Scientist: The target is an actinomycete MarR-type helix-turn-helix protein, and the binder is a 63-residue minibinder.

Target sequence: MHGTDAVAIVEIINAEGRGLPLRPAHLAERIGLTTGATSILLNRLEKAGHVVRTHEHRDRRVVTLRSTPGIHAAATAFYEPLSRLLGTVLGDYSAADLERTDSVVSRLRSTMHTHMSELDPPDRSPAS

Starting binder: MKKAIARIFFNLAFIFRIAAKIDPKGNSLYRLGYLFLLQHARFYVKRNGLEDDEEIREFFRSF

In silico complex, binder last:
């Protein structure tokens, strides 16, 4: 599996989780590939049984991308053990330490978000 | 305590997502990083029974 393939799969899974499954054009934009390169990537993922193209729109020409149950199981098997280890590491810290860490990280995120909004005027920002 | 851990992972994921926008050619490392952190947060939330928390639901909708 190519590194770009892994990114594409996770983008597709993430979009499904938001209730807004990606179309091939949206995937291409998100991973920084041409439409031709994206088509080749999707053919590879579909042949491997990781992704399917579906026609969930009334217009059958509209394609949406879905992950397969098999790749979901594989992703769970890979990420769940690591996620548990990371959670155990953080669980060794006191509530006070974790609350302070949460506060710092939240402030860093908010600062970066505000900075990006100043660089990218509101009419180009995501809707709130 | 469990919620604070989840919030840390979500906000780190947001930080990496913003970093990926700074480098629009980016940036496979930032994209992989935020997707990894978000998947970790998703599994952590499910394992710890936080799926129905309103703040957690809002975090997932923000991605």
């Amino acid at each position: 599996m190519h590194g770009t393939d892994a990114v594409a799969i996770v983008e597709i899974i993430n979009a499904e989780g938001r209730g807004l499954p990606l179309r091939p054009a949206h995937l291409a934009e998100r991973i920084g590939l041409t439409t031709g390169a994206t088509s080749i990537l999707l053919n590879r993922l579909e042949k491997a049984g990781h992704v399917v193209r579906t026609h969930e729109h009334r217009d059958r020409r509209v394609v949406t991308l879905r992950s397969t149950p098999g790749i979901h199981a594989a992703a769970t098997a890979f990420y769940e053990p690591l996620s548990r280890l990371l959670g155990t590491v953080l669980g060794d810290y006191s509530a006070a330490d974790l609350e302070r860490t949460d506060s710092v990280v939240s402030r860093l995120r908010s600062t970066m978000h505000t900075h990006m909004s100043e660089l990218d005027p509101p009419d180009r920002s995501p809707a709130s | 305590m469990k919620k604070a851990i989840a919030r840390i992972f979500f906000n780190l994921a947001f930080i990496f997502r913003i970093a990926a926008k700074i480098d629009p050619k980016g940036n496979s490392l930032y994209r992989l990083g935020y997707l990894f952190l978000l998947q970790h947060a998703r599994f952590y939330v499910k394992r710890n029974g936080l799926e129905d928390d309103e703040e957690i639901r809002e975090f997932f909708r923000s991605f």

How does it sit?

Colleague: Every structure and binding effect here is computed rather than measured. The binder's first helix follows the target from L90 to M116, making mostly hydrophobic contacts, with a salt bridge from binder R7 to target D102. Its second helix lies across the target's V7, V10 and N14 and the stretch from T76 to L86.

Scientist: Does R7Q+K21F+R31K make the binder stick better?

Colleague: No, predicted binding is far worse. Binder R7 pairs with target D102 and hydrogen-bonds to S106, while binder K21 and R31 only graze the target. The variant cannot be placed reliably, so its contacts are unknown. Losing the salt bridge is a plausible cause, but this combination doesn't isolate it.

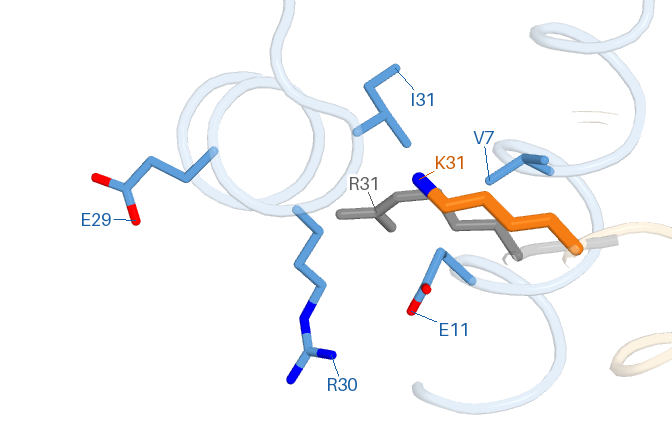
Binder R31K near target V7, R30 and I31, with the old side chain gray, the new one orange and target residues blue. Throughout, dashed lines are the polar contacts of just the one model drawn; a bond that most other predictions lack is treated as absent in the text.

Scientist: Is binding impaired by N11H?

Colleague: Yes, it's predicted to be impaired. Binder N11, in the first helix, rests against target V105 and R109 and hydrogen-bonds to S106. With histidine, the binder's position becomes uncertain. The larger ring may fit poorly where a compact amide does well.

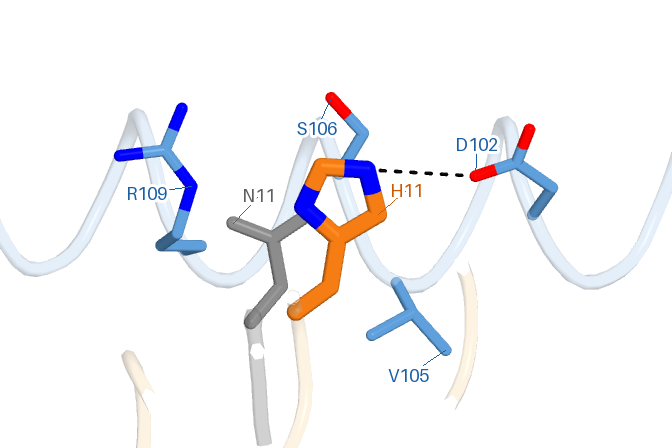
Binder N11H with target V105, S106 and R109.

Scientist: Is A4R bad news for binding?

Colleague: No, good news: predicted binding rises, and this becomes the parent. Alanine, early in the first helix, hardly reaches target L98 and D102. Arginine lies along L98 and E99 and forms a salt bridge with D102, so its length and positive charge seem to suit this acidic patch.

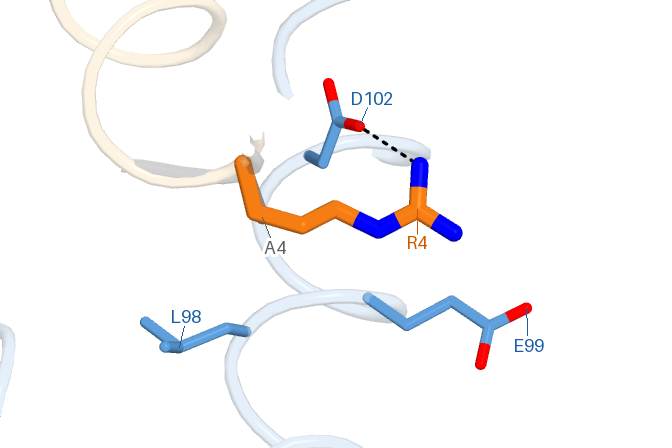
Binder A4R with target L98, E99 and D102.

Scientist: Does Y34L improve the binder's hold?

Colleague: No, the prediction is weaker binding. Binder Y34, in the second helix, hydrogen-bonds to target E11, whereas leucine makes no lasting contact. That suggests the position benefits from a polar group able to reach the glutamate.

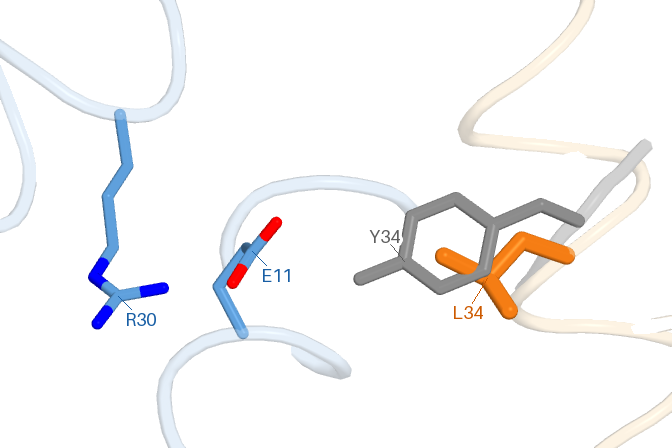
Binder Y34L with target E11 and R30.

Scientist: Does binding suffer with L35V?

Colleague: Not at all; it's predicted to be enhanced, and V35 is carried forward. Leucine touches target V7, V10 and E11, and valine keeps V10 and E11. Binder R47 also gains a hydrogen bond to the backbone of target E80. A smaller side chain may let the helix settle better, though the contacts give no clear explanation.

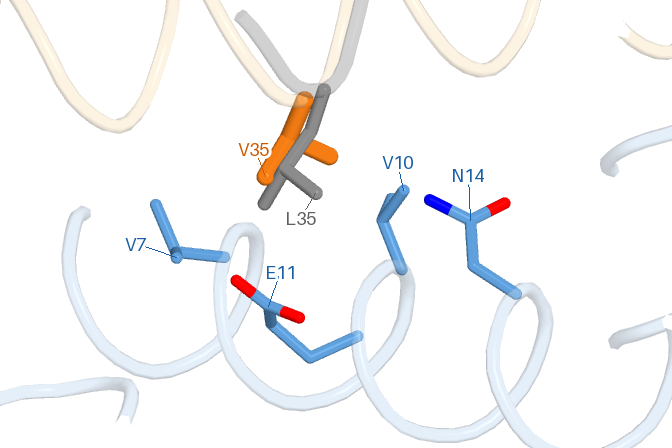
Binder L35V with target V7, V10 and E11.

Scientist: Is N11T+R31I+R42T bad news?

Colleague: Yes, predicted binding suffers badly. Binder N11 hydrogen-bonds to target S106 and R109, binder R31 to the backbone of R30, and binder R42 to N14 and the backbone of G17. All those bonds disappear. T11 merely touches target V105 and R109, the new isoleucine meets V7, and T42 loses its hold. The lost polar contacts probably matter, but their shares can't be separated.

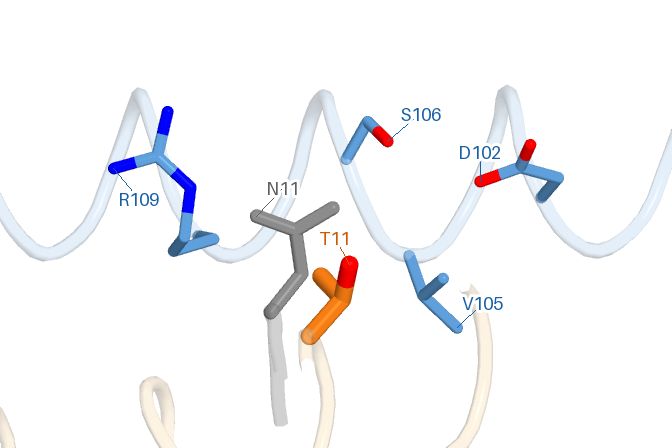
Binder N11T with target V105, S106 and R109.

Scientist: Does R61K make it stick better?

Colleague: No, predicted binding stays roughly where it was, and the parent stands. Binder R61, in the third helix, has no persistent target contact, and lysine only brushes target R18. That fits a charge-preserving substitution at the edge of the interface.

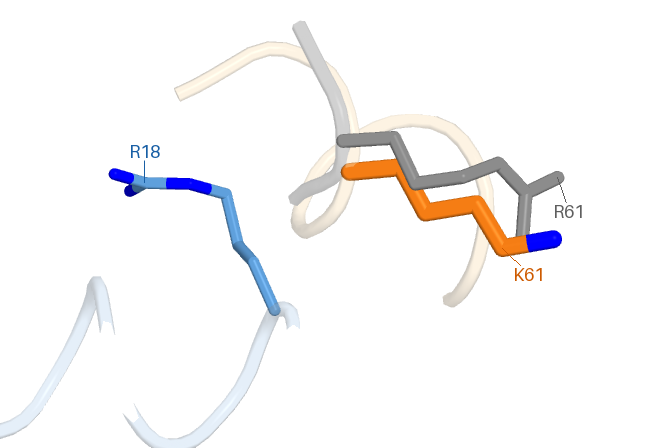
Binder R61K with target R18.

Scientist: Is binding impaired by R4W+R7K+F14A?

Colleague: Yes, severely, in the prediction. Binder W4 still covers target L98, E99 and D102 but cannot form arginine's salt bridge. K7 keeps its own bridge to D102 and loses the hydrogen bond to S106. A14 still touches target R109, with a much smaller side chain. Any of these could contribute.

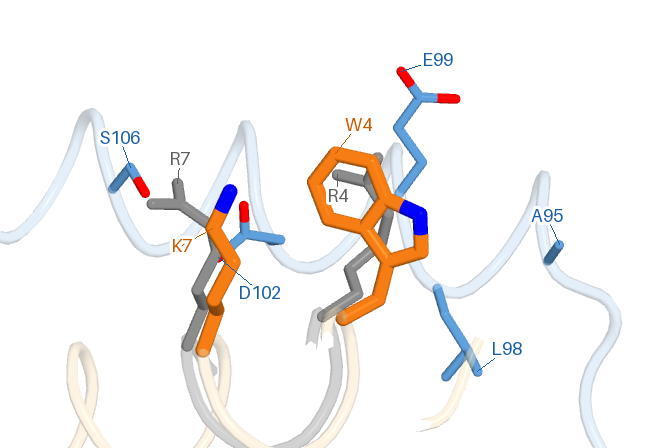
Binder R4W+R7K with target L98, E99, D102 and S106.

Scientist: Is I5M bad news for binding?

Colleague: Yes, modelled binding falls sharply. Both side chains touch target L90 and L98, so the direct contacts don't explain it. Elsewhere, binder F9 leaves target L86 and binder F43 leaves Y79. Perhaps branched isoleucine seats the first helix in a way that flexible methionine cannot.

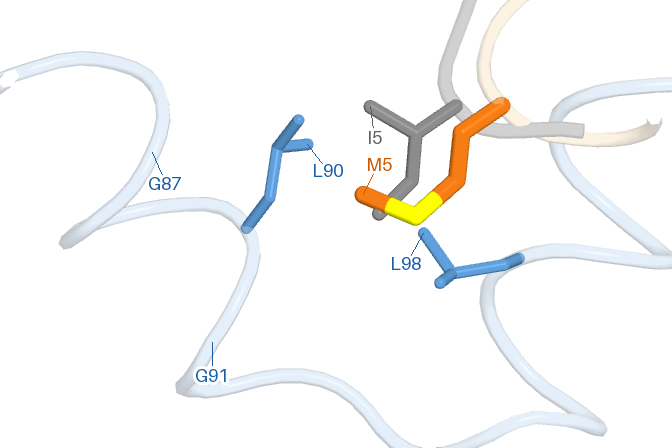
Binder I5M with target L90 and L98.

Scientist: Does R7Q alone help it stick?

Colleague: No, it makes predicted binding far worse. Neutral glutamine only skims target D102, giving up both the salt bridge and the hydrogen bond to S106. Because this substitution stands alone, it points directly to R7 as an anchor.

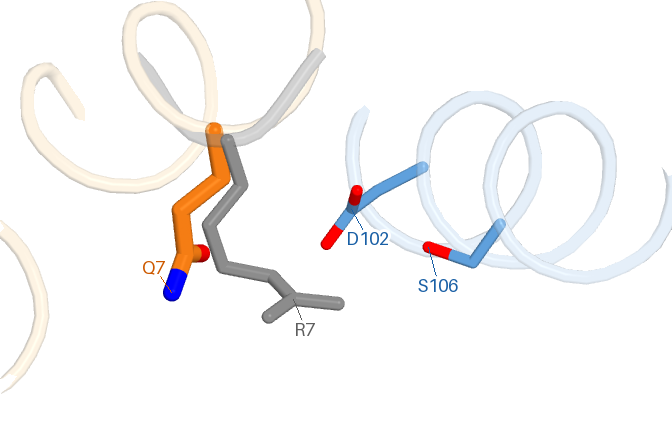
Binder R7Q with target D102 and S106.

Scientist: Is binding harmed by I5L+R7Q+I15T?

Colleague: Yes, it's predicted to be greatly impaired. In the parent, binder I5 meets target L90 and L98, R7 holds D102 and S106, and I15 nestles against L108, R109 and M112. The variant has no dependable placement. R7Q is costly by itself, so this says little about the other substitutions.

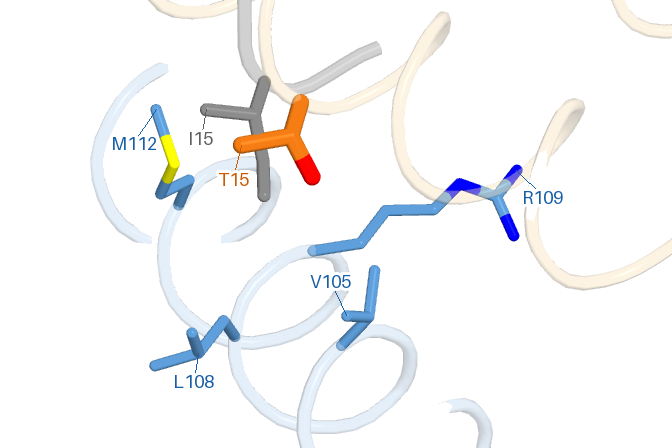
Binder I15T with target L108, R109 and M112.

Scientist: Is R7K+V35T+Y44F bad news?

Colleague: Yes, predicted binding drops steeply. Binder K7 again pairs with target D102 but misses S106. T35 keeps target V10 and loses E11, while F44 keeps tyrosine's contacts with S83 and G87. Lysine may be unable to match arginine's broad hydrogen-bonding tip, though a polar threonine beside V10 could also hurt.

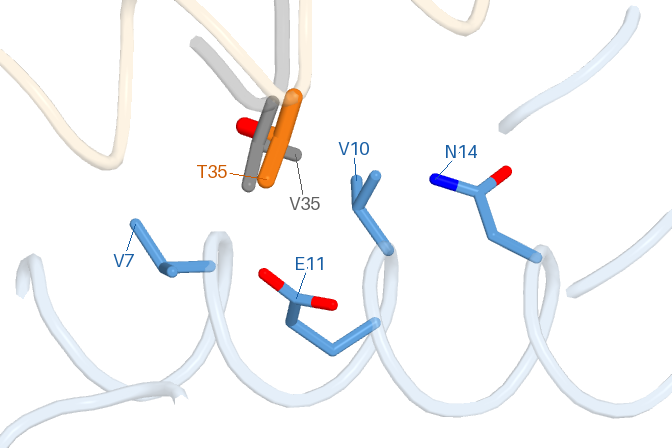
Binder V35T with target V7, V10 and E11.

Scientist: Does R31K by itself strengthen binding?

Colleague: No, it's expected to stay about the same, so the parent is unchanged. Binder R31 touches target I31 and hydrogen-bonds to the backbone of R30. Lysine bonds to the backbone of target I31 instead, so either long, basic side chain seems adequate.

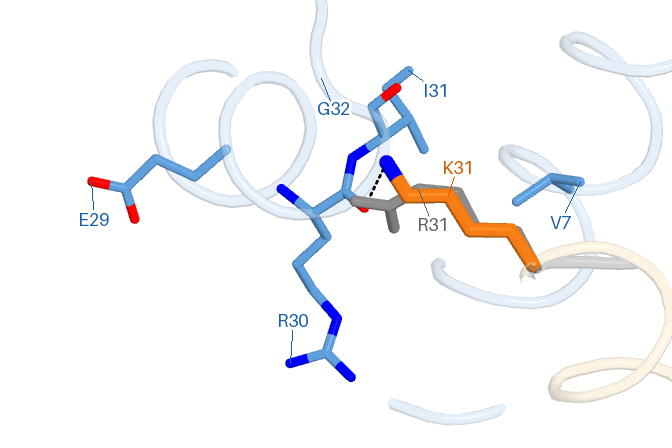
Binder R31K with target R30, I31 and G32.

Scientist: Is binding impaired by F9L+S28E+R61K?

Colleague: Not at all; the prediction improves, and this is the new parent. Binder L9 keeps target L90 but gives up phenylalanine's contact with L86. E28 hydrogen-bonds to the backbone of target G3, where serine had no regular partner, and K61 again brushes R18. Binder Q39 and F60 also gain contacts with target N14. R61K alone changes little, which hints at the other substitutions without distinguishing them.

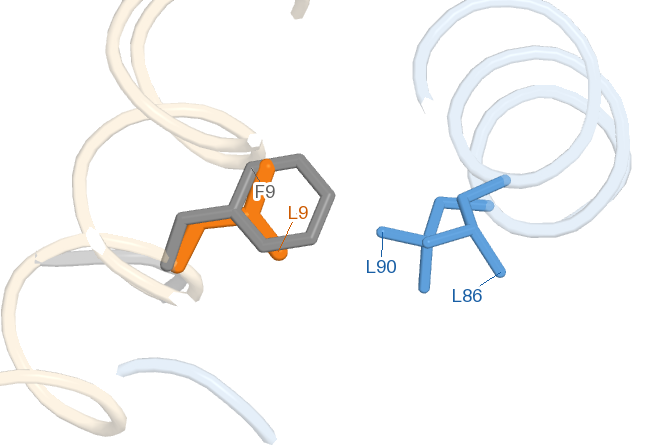
Binder F9L with target L86 and L90.

Scientist: Is H40A bad news for binding?

Colleague: No, predicted binding rises, and A40 joins the parent. Binder H40, in the second helix, touches target Y79, L82, S83 and L86. Alanine keeps only S83, including the hydrogen bond from its own backbone. Meanwhile binder F36 reaches target F78, and R47 moves from E80 to S83. Removing a bulky, polar ring may let its neighbors fit better.

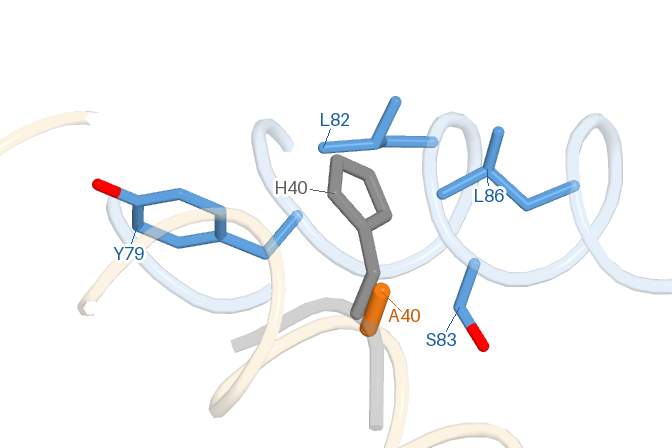
Binder H40A with target Y79, L82, S83 and L86.

Scientist: Does F14L+Y34K+L37F make the binder stick better?

Colleague: Yes, it improves predicted binding, and all three carry forward. Binder L14 keeps the contact with target R109. K34 replaces tyrosine's hydrogen bond to target E11 with a salt bridge, despite sitting near the positive R30. F37 reaches target L86, where leucine made no sustained contact. Both new interactions could help, but neither is isolated.

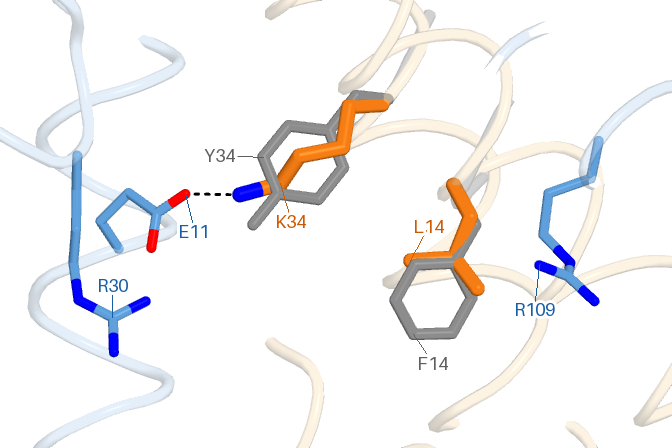
Binder Y34K+F14L with target E11, R30 and R109.

Scientist: Is binding impaired by R4E+R7K+R42L?

Colleague: Yes, it's predicted to be much weaker, and the parent stays. Binder R4 now bridges to target E99 and D102, whereas E4 puts a negative charge beside E99. K7 keeps D102 but loses S106, and L42 gives up arginine's hydrogen bond to target N14. Charge repulsion and lost bonds probably combine.

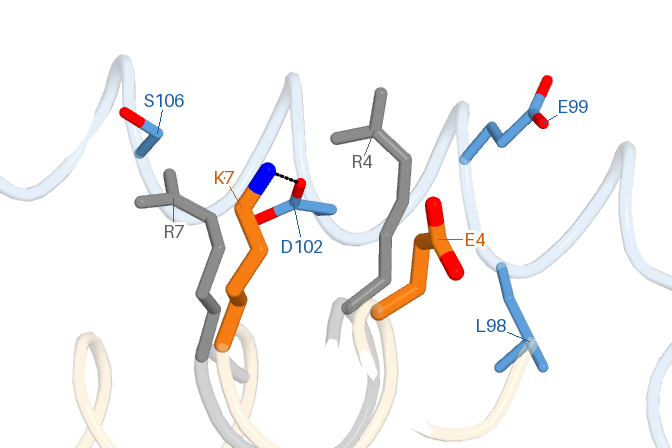
Binder R4E+R7K with target E99, D102 and S106.

Scientist: Which design is best overall?

Colleague: The one carrying A4R+F9L+F14L+S28E+Y34K+L35V+L37F+H40A+R61K. It is predicted to bind far better than the starting design, with a confidently modelled interface.

Final binder: MKKRIARILFNLALIFRIAAKIDPKGNELYRLGKVFFLQAARFYVKRNGLEDDEEIREFFKSF

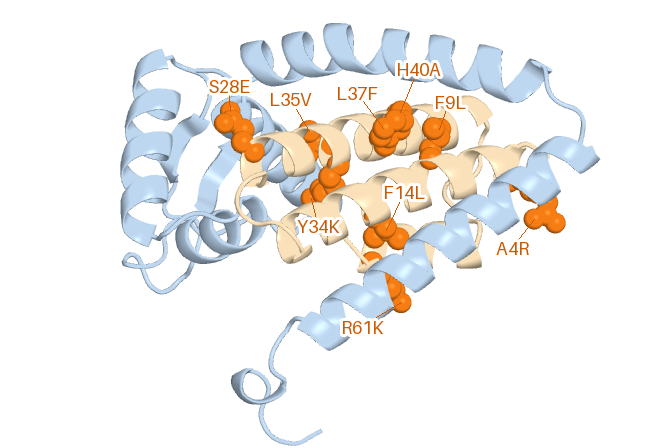
The final complex, with the target pale blue, the binder pale orange and side chains that differ from the start shown as orange spheres.

Scientist: So what does this target want from a binder?

Colleague: On the first helix, the predictions favor arginines at binder positions 4 and 7, facing target E99, D102 and S106. They favor isoleucine at binder position 5, against L90 and L98, and asparagine at 11, bonding to S106 and R109. Binder I8, L12, I15, I18 and I22 continue the hydrophobic strip, though none is varied alone.

On the second helix, they favor small side chains at binder positions 35 and 40, valine and alanine, and a partner for target E11 at position 34, either tyrosine or lysine. Binder E28 at the target's N-terminus, F37 against L86 and R42 at N14 belong to the best design, but that evidence comes from combinations. Binder positions 31 and 61 accept arginine or lysine.

The predictions argue against glutamine at binder position 7, methionine at 5, histidine at 11 and leucine at 34. Lysine at 7 and glutamate or tryptophan at 4 also look risky, though they appear only alongside other substitutions.